# How an Antibody Meets an Archaeal PadR-Domain Protein

## What does the binder cover?

The surface is mostly helical, edged by a pair of strands and a short loop. It mixes nonpolar patches with many charged side chains, most of them positive. It belongs to the PadR N-terminal domain-containing transcription regulator from a Micrarchaeota archaeon. The binder is an antibody Fv, with a heavy chain (HC) and a light chain (LC).

The structures and binding effects described here are all computed predictions; none has been measured.

Target sequence: MRKTTKPFKRLKRHLTSENLWLPIMSIIRKDGEAYAYALPDEMERRFGFKCSRVMVYIVLHMLEGQKLIKSAEKGRRKYYRLTKDGSDTLDAAKQYLKMLSSSL

Starting binder, the first baseline: VH: QVQLVESGGGVVQPGRSLRLSCAASGFTSGLYSEHWVRQAPGKGLEWVAVMFEKFGHIDYVDSVKGRFTISRDNSKNTLYLQMNRLRAEDTAVYYCARIVLGLIRIGDETVPPGNEVWGQGTTVTVSS VL: DIQMTQSPSSLSASVGDRVTITCRASQGIDNHLGWYQQKPGKAPKRLIYAASYLDSGVPSRFSGSGSGTEFTLTISSVQPEDFVTYYCLQNYDTLGTFGGGTKVEIK

Modelled complex:
């Protein structure tokens, strides 16, 4: 492939910036917990894409509402951990992506 | 039905303090960010302060850091801007704003449209 | 710190003219850009969000385009009520940044 094409850019967008829950939940689980403010920088460092901190905050709120993550405050900081359902969801997503890759 | 009302503006001498209030009514539960925006006479708009209370995130434009403090009183559903050591260049109309945070899908993109509510503004004049 | 450079600072137009206003961001902001209208003595009113989507109740003569660093507001046929000031705003950061504004004046 010569370089990035429109279909491939769309795929990457859908797997990262349009599904921020994947990189967010991956970071939270790998680290045990994650500081909400730090997540955009960690996502850029680990996954190589920039994201809006506002978007990260919205996604965290939605994940908490779906009971896939839970929060605790330590002083003025908001930290998150995966719930059991959150961890199971991330595992299911990883299995699904592996299966799709095998079928291509 | 949703409304923001600012108060607390006035005329003060340089070096003095004022506290602006922004009373909110008619809002449902949800995720919001809260803001102060100002406009000097004959000038453009400047975003002064933001609060994402759920996440403990507060930020300020550089020219007011250390002098202004954004806060809220949840029991009164009121946002505040404490302005200390006021300067002539702080003279402006101050607006509060609240942005509803959410995601919608539009075409191939998922974006935060954010419904916005603005107050009417309160005037601060700093002159000797 | 994201800076927004808006141009022109003012322009003159007649009713019915096509008006174009541009903003350039100092870094990529995806489509996290809004366009605002401000009438004298009033709070700003959002016209466009996410670079290209009309807010509720905004006339279809307004349109937005662009992504990344360069953005355009177009008024296809300026009406008498449109001779006011316009601002772009980046909302990629938690603290937004307005452009310098564009005053649209009647010729």
């Amino acid at each position: 492939m010569r370089k990035t094409t429109k279909p491939f850019k769309r795929l990457k967008r859908h797997l990262t910036s349009e599904n921020l829950w994947l990189p967010i939940m991956s970071i939270i689980r790998k680290d045990g917990e994650a500081y909400a403010y730090a997540l955009p920088d960690e996502m850029e460092r680990r996954f190589g894409f920039k994201c809006s901190r506002v978007m990260v905050y919205i996604v965290l709120h939605m994940l908490e509402g779906q009971k896939l993550i839970k929060s605790a405050e330590k002083g003025r900081r908001k930290y998150y951990r995966l719930t059991k359902d959150g961890s199971d969801t991330l595992d299911a997503a990883k299995q699904y992506l592996k299966m799709l890759s095998s079928s291509l | 039905q949703v409304q923001l009302v600012e108060s607390g503006g006035g005329v003060v001498q340089p070096g003095r303090s004022l506290r602006l209030s922004c009373a909110a009514s008619g809002f449902t539960s949800g995720l919001y960010s809260e803001h102060w925006v100002r406009q000097a006479p004959g000038k453009g708009l400047e975003w002064v302060a933001v609060m994402f209370e759920k996440f403990g995130h507060i930020d300020y434009v550089d020219s007011v850091k250390g002098r202004f403090t954004i806060s809220r009183d949840n029991s009164k559903n009121t946002l505040y801007l404490q302005m200390n050591r006021l300067r002539a260049e702080d003279t402006a109309v101050y607006y509060c704003a609240r942005i509803v945070l959410g995601l919608i899908r539009i075409g191939d993109e998922t974006v935060p449209p954010g419904n916005e509510v603005w107050g009417q503004g309160t005037t601060v004049t700093v002159s000797s | 710190d994201i800076q927004m450079t808006q141009s022109p600072s003012s322009l003159s137009a007649s009713v019915g003219d096509r008006v174009t206003i541009t903003c350039r961001a100092s870094q990529g902001i995806d489509n996290h850009l809004g366009w605002y209208q401000q009438k004298p003595g009033k709070a700003p009113k959002r016209l466009i969000y996410a670079a290209s989507y009309l807010d509720s109740g905004v006339p279809s003569r307004f349109s937005g385009s662009g992504s990344g660093t360069e953005f355009t507001l177009t008024i296809s046929s300026v009406q008498p009520e449109d001779f006011v000031t316009y601002y772009c705003l980046q909302n990629y950061d938690t603290l937004g940044t307005f452009g310098g504004g564009t005053k649209v004046e009647i010729k």

Numbering runs sequentially along each chain as shown, not by an antibody scheme.

In the starting model, HC Phe55 in CDR-H2 packs on target Tyr57, Leu60 and Tyr80. Beside it, HC Lys54 forms a salt bridge with target Glu64 and a hydrogen bond to target His61. HC Leu101 and Leu103 in CDR-H3 pack on target Ile58, while HC Asp108 pairs with target Arg10. The light chain reaches target Met55, Ser52 and Arg53.

## 1. What does LC Thr94Leu do?

The mutant is a poorer predicted binder than the baseline, which stays as it was. In CDR-L3, Thr94 packs on target Arg53. Leu94 gives that up for slight touches on target Val54 and Tyr57, and HC Leu103 loses target Met55. A purely nonpolar side chain is probably a weaker partner for charged Arg53.

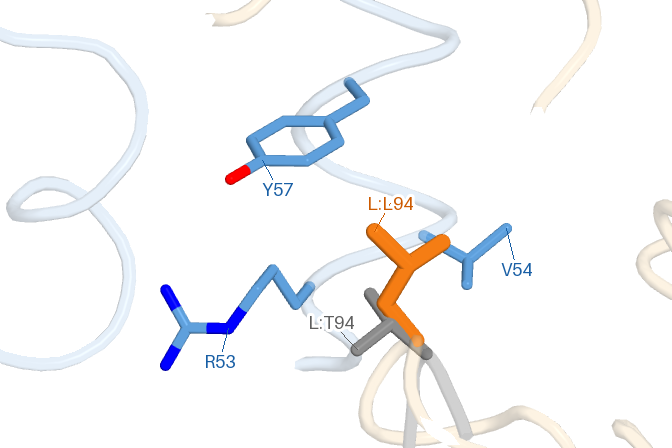
LC Thr94Leu, with the old side chain in gray, the new one in orange and target Arg53, Val54 and Tyr57 in blue. Each close-up shows one of several predicted models, with close polar atoms joined by dashes; some don't hold up in repeat predictions, and the text doesn't count them.

## 2. What do HC Phe55Asp + HC Leu101Asn do?

Together they are predicted to destabilize the complex by a large margin, and the baseline is kept. Phe55 packs on target Tyr57, Leu60 and Tyr80, and Leu101 on target Ile58. The mutant's model is too uncertain to show what replaces those contacts. Putting a charged and a polar side chain against nonpolar surface is a likely cause, though the two edits cannot be separated.

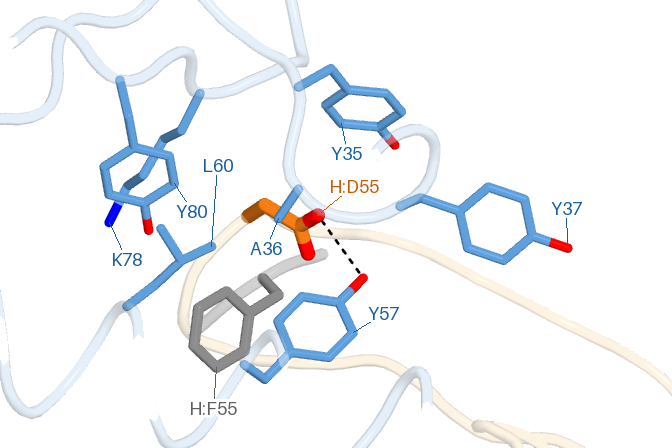
HC Phe55Asp, near target residues including Tyr57, Leu60 and Tyr80.

## 3. What do HC Phe55Arg + LC Thr94Ser do?

Predicted binding is far weaker, so neither edit is carried forward. Again the placement of the mutant is unreliable, and no new contacts can be read from it. The baseline's Phe55 sits among target Tyr57, Leu60 and Tyr80, where arginine's charge is probably unwelcome. How much LC Ser94 contributes is unknown.

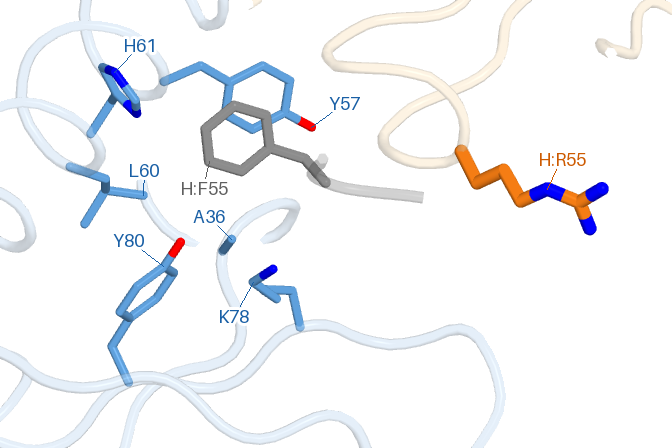
HC Phe55Arg, laid onto the earlier design's pose, near target residues including Tyr57, Leu60 and Tyr80.

## 4. What does HC Phe55Met do?

This mutant comes out behind in the prediction, and the baseline stands. Met55 still packs on target Tyr57 and adds His61, but leaves Leu60 and Tyr80. Neighboring HC Lys54 also loses its salt bridge with target Glu64 and its hydrogen bond to target His61. New contacts from HC Ile104 and Ile106 do not make up for this. Methionine is nonpolar but has no aromatic ring, which may be what this spot misses.

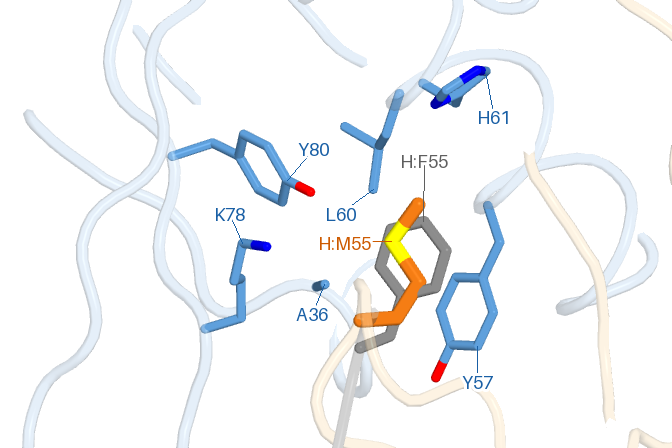
HC Phe55Met, near target residues including Tyr57, Leu60, His61 and Tyr80.

## 5. What do HC His57Phe + LC Tyr92Phe do?

A large predicted loss follows, and both edits are dropped. In the baseline, HC His57 packs on target Tyr37 and Tyr57 and hydrogen-bonds to Tyr57. LC Tyr92 packs on target Ser52 and bonds to it through its backbone. The mutant has no dependable modelled position. Phenylalanine's side chain cannot hydrogen-bond, so losing the histidine's bond is a plausible cost, but the pair hides each edit's share.

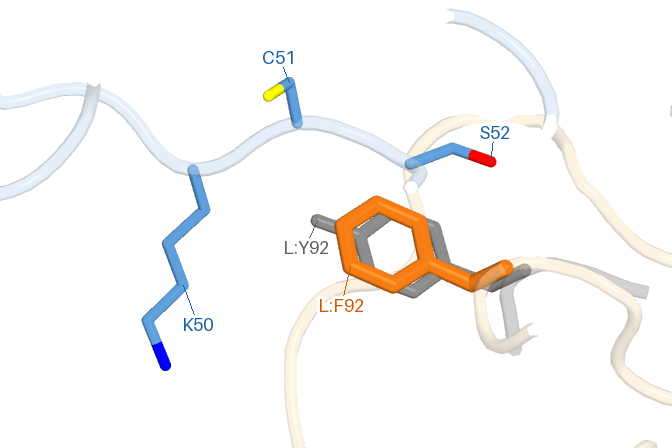
LC Tyr92Phe, near target Lys50, Cys51 and Ser52.

## 6. What do HC Glu109Arg + LC Tyr92Trp do?

The pair is predicted to stabilize the complex, and both edits join the baseline. HC Glu109, in CDR-H3, only grazes target Glu18; Arg109 forms a salt bridge with it, despite lying close to the like-charged target Arg13. LC Trp92 keeps the backbone hydrogen bond to target Ser52 and spreads over Lys50 and Cys51 as well. HC Asp108 now also pairs with target Arg13. Better charge matching and a larger aromatic surface may both help, in unknown proportions.

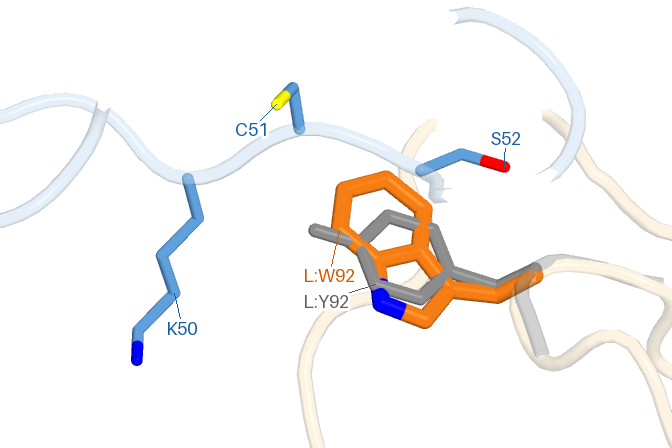
LC Tyr92Trp, near target Lys50, Cys51 and Ser52.

## 7. What do HC Gly102Asp + HC Pro112Leu do?

Predicted binding is stronger, and the baseline takes on both edits. Both positions lie in CDR-H3. Gly102 lightly touches target Ile58, while Asp102 has no lasting contact. Pro112 packs on target Met55, whereas Leu112 packs on Ile58. HC Phe55 loses target Tyr80 along the way. These contacts do not clearly explain the gain, nor show which edit brings it.

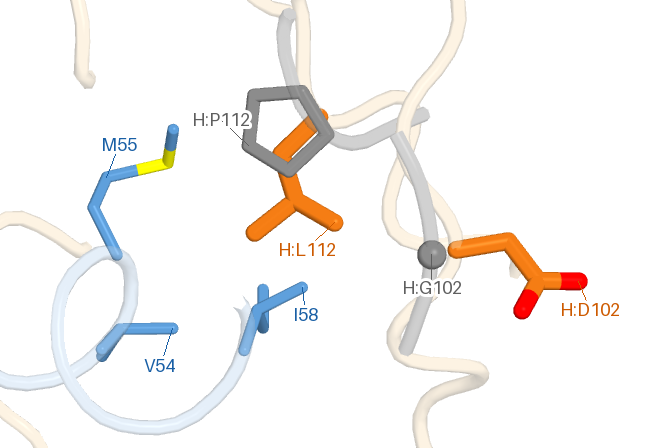
HC Pro112Leu and HC Gly102Asp, near target Val54, Met55 and Ile58.

## 8. What do HC Gly56Gln + HC Asp108Leu do?

The baseline is unchanged, because this mutant is predicted to bind less well. Gln56 does gain something: it packs on target Arg77, and its side chain hydrogen-bonds to the backbone of Lys78. Leu108, however, loses the salt bridges Asp108 makes with target Arg10 and Arg13. HC Thr110 also drops its hydrogen bond to target Glu18. A nonpolar side chain is probably a poor match beside those arginines, though Gln56's own effect remains hidden.

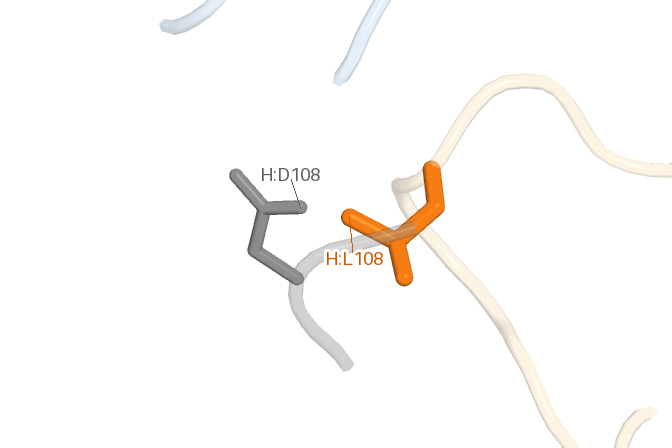
HC Asp108Leu, with the old binder laid onto the new pose and no target residue close enough to be drawn.

## 9. What do HC Phe52Ile + HC Asp108Ser do?

The prediction shows essentially no change, and the baseline is retained. Ile52 keeps target Tyr57 but loses Val54, while Ser108 gives up the salt bridges with target Arg10 and Arg13. In return, HC Phe55 regains target Tyr80 and LC Thr94 packs on Val54. Those small gains may offset the losses, so the salt bridges of Asp108 look less than essential here.

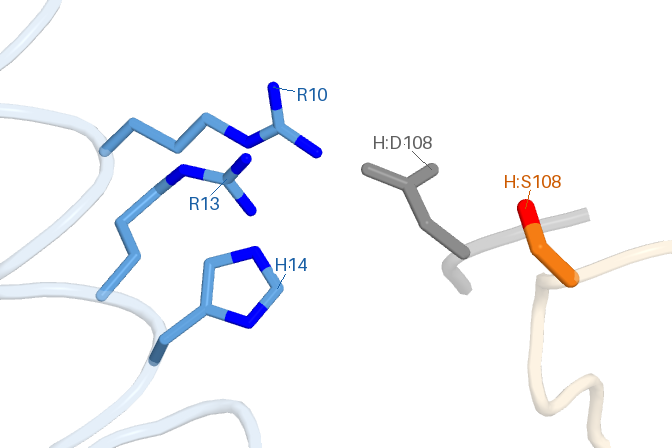
HC Asp108Ser, near target Arg10, Arg13 and His14.

## 10. What does HC Phe55Asn do?

It is a poorer predicted binder, and Phe55 remains in the baseline. Asn55 holds on to target Tyr57 but not Leu60, and HC Lys54 loses its ties to target His61 and Glu64. The light chain gains at target Arg53, including a salt bridge from LC Asp93, without rescuing the prediction. A small polar side chain likely covers this nonpolar patch poorly.

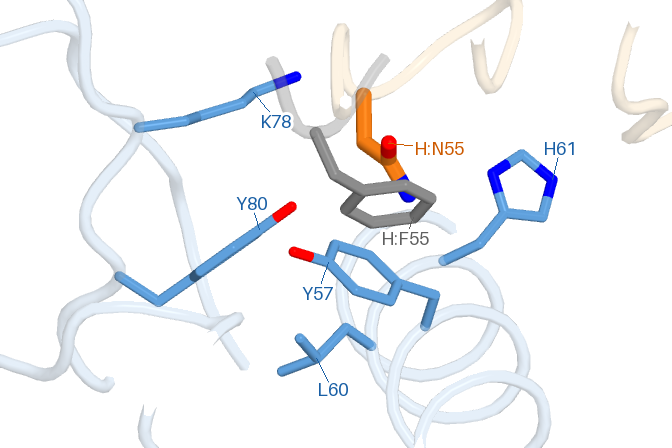
HC Phe55Asn, near target residues including Tyr57, Leu60, His61 and Tyr80.

## 11. What do HC Phe55Ile + HC Asp108Thr do?

Together they give a predicted loss, and neither is kept. Ile55 packs on target Tyr57 but no longer on Leu60, and once more HC Lys54 lets go of His61 and Glu64. Thr108 merely brushes target His14 and Glu18, without the salt bridges to Arg10 and Arg13. Isoleucine is nonpolar but lacks an aromatic ring, a likely handicap; threonine's share is unclear.

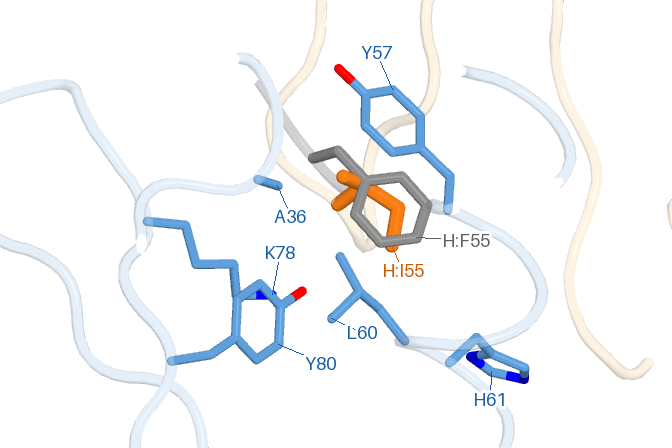
HC Phe55Ile, near target residues including Tyr57, Leu60 and His61.

## 12. What do HC Phe52Tyr + HC Ile58Leu do?

The mutant is predicted to bind about as well as the baseline, which is left alone. Tyr52 stays on target Tyr57 and loses Val54, while HC Phe55 picks up target Tyr80. HC residue 58 has no steady target contact before or after. Tyrosine keeps the aromatic ring, which probably helps it stand in for phenylalanine.

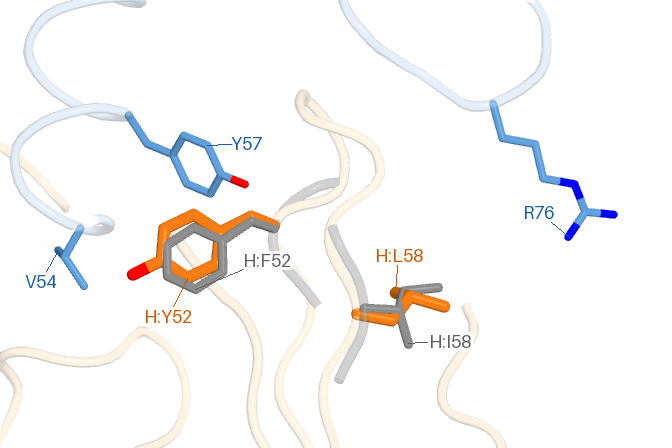
HC Phe52Tyr and HC Ile58Leu, near target Val54, Tyr57 and Arg76.

## 13. What do HC Leu101Val + HC Asp108Arg do?

The complex is predicted to be destabilized, so the baseline holds. Val101 still packs on target Ile58. Arg108 loses the salt bridges with target Arg10 and Arg13 and only skims Glu18, while HC Arg109 loses its own salt bridge with Glu18. Adding positive charge near two arginines is probably unfavorable, but the pair leaves the blame undivided.

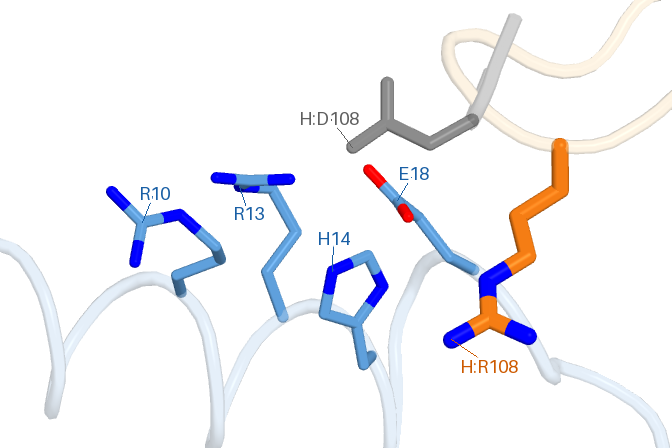
HC Asp108Arg, near target Arg10, Arg13, His14 and Glu18.

## 14. What do HC Thr110Ala + HC Leu112Ala do?

There is no meaningful predicted difference, and neither edit is adopted. Ala110 retains the backbone hydrogen bond to target Glu18 but loses the second bond Thr110 makes there. Ala112 has only light contact with target Met55 and Ile58. Meanwhile, the side chain of HC Arg105 bonds to the backbone of Glu18, and HC Arg109 packs on that residue. These shifts may compensate for the smaller side chains.

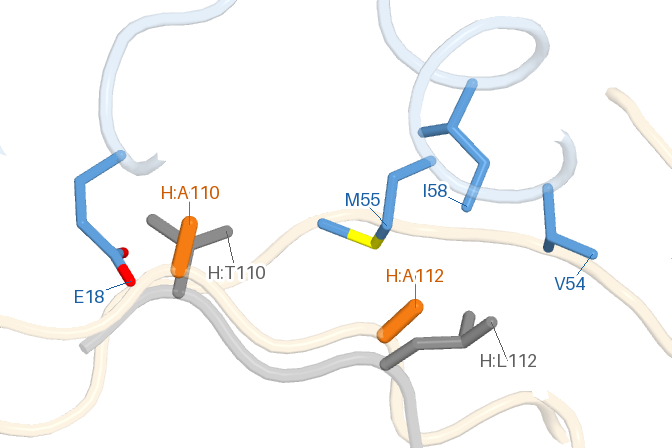
HC Thr110Ala and HC Leu112Ala, near target Glu18, Val54, Met55 and Ile58.

## 15. What do HC Lys54Ser + HC Gly114Ser do?

This mutant falls behind the baseline in predicted binding, and Lys54 stays. Ser54 keeps the backbone hydrogen bond to target Lys78 but loses the salt bridge with Glu64 and the bond to His61. HC residue 114 touches nothing steadily in either version. Serine is short and uncharged, so it cannot replace the lysine's salt bridge, the likeliest reason for the loss.

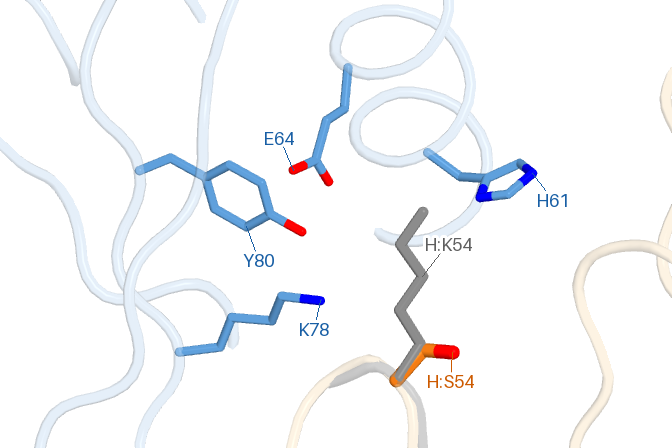
HC Lys54Ser, near target His61, Glu64, Lys78 and Tyr80.

## 16. What does HC Phe52Tyr do?

On its own, this edit leaves predicted binding about level, and the baseline keeps Phe52. Tyr52 packs on target Tyr57 but gives up Val54. The aromatic ring is preserved, which may be enough at this position.

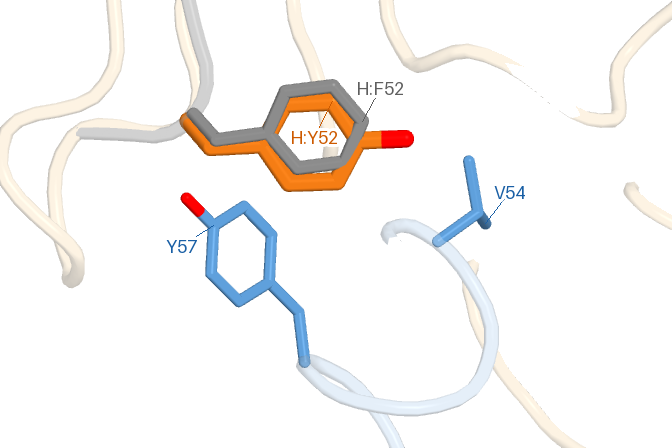
HC Phe52Tyr, near target Val54 and Tyr57.

## 17. What does HC Leu101Val do?

Alone, it yields a predicted loss, and Leu101 is retained. Val101 still packs on target Ile58, but HC Leu112 shifts from Ile58 to Val54. HC Phe55 gains target Tyr80, and the backbone of HC Asp108 bonds to Arg13, yet neither outweighs the change. Valine is smaller than leucine and probably fills the nonpolar contact less well.

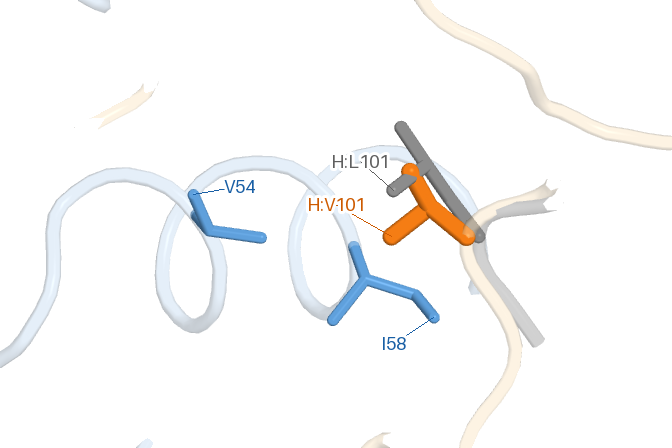
HC Leu101Val, near target Val54 and Ile58.

## 18. What does HC Gly56Leu do?

The mutant is a better predicted binder, and Leu56 enters the baseline. Gly56, in CDR-H2, only grazes target Arg76. Leu56 packs on target Glu73, Arg76, Arg77 and Lys78, and HC Phe55 packs on Tyr80 again. Glycine has no side chain to offer, so the gain plausibly comes from covering the nonpolar stretches of these long side chains.

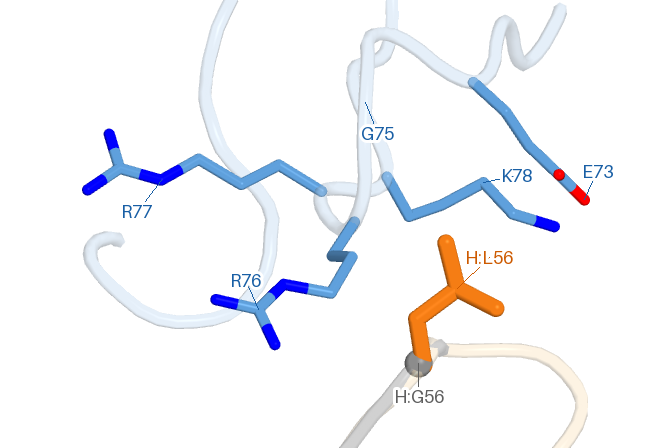
HC Gly56Leu, near target Glu73, Gly75, Arg76, Arg77 and Lys78.

## Which design comes out best?

The overall best is the last baseline, carrying HC Gly56Leu + HC Gly102Asp + HC Glu109Arg + HC Pro112Leu + LC Tyr92Trp. It has a large predicted gain over the starting binder.

Best design: VH: QVQLVESGGGVVQPGRSLRLSCAASGFTSGLYSEHWVRQAPGKGLEWVAVMFEKFLHIDYVDSVKGRFTISRDNSKNTLYLQMNRLRAEDTAVYYCARIVLDLIRIGDRTVLPGNEVWGQGTTVTVSS VL: DIQMTQSPSSLSASVGDRVTITCRASQGIDNHLGWYQQKPGKAPKRLIYAASYLDSGVPSRFSGSGSGTEFTLTISSVQPEDFVTYYCLQNWDTLGTFGGGTKVEIK

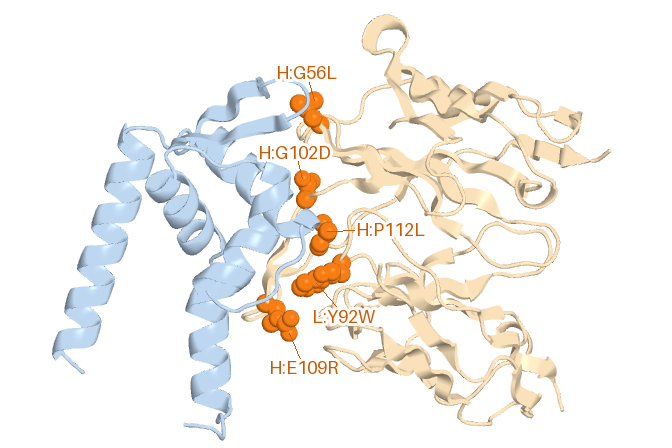
The whole final complex, with the target in pale blue, the binder in pale orange and the side chains that differ from the start as orange spheres.

## What does this target want from a binder?

The predictions favor an aromatic anchor at HC 55, against target Tyr57, Leu60 and Tyr80. Methionine and asparagine each fall short there alone; aspartate, arginine and isoleucine do so alongside other edits. Next to it, lysine at HC 54 suits target Glu64 and His61, though serine was tried only with a second edit. Leucine at HC 56 adds cover over the charged strands.

In CDR-H3, leucine at HC 101 is preferred to valine against target Ile58. Arginine at HC 109 can pair with Glu18, and tryptophan at LC 92 can cover Lys50 to Ser52, but their benefit was seen only jointly. The same doubt applies to Asp102 and Leu112. At LC 94, threonine is favored over leucine.

Some positions are more forgiving. HC 52 accepts tyrosine, and HC 110 and 112 accept alanine together. Aspartate at HC 108 suits target Arg10 and Arg13, yet serine there, paired with another edit, costs nothing overall.

What to avoid, on these predictions, is charge or small polar groups at HC 55, and a short, uncharged side chain at HC 54. Nonpolar or positive side chains at HC 108 also look risky, although each was tested only in company. Replacing HC His57 and LC Tyr92 together with phenylalanine is another poor choice, for reasons that remain unresolved.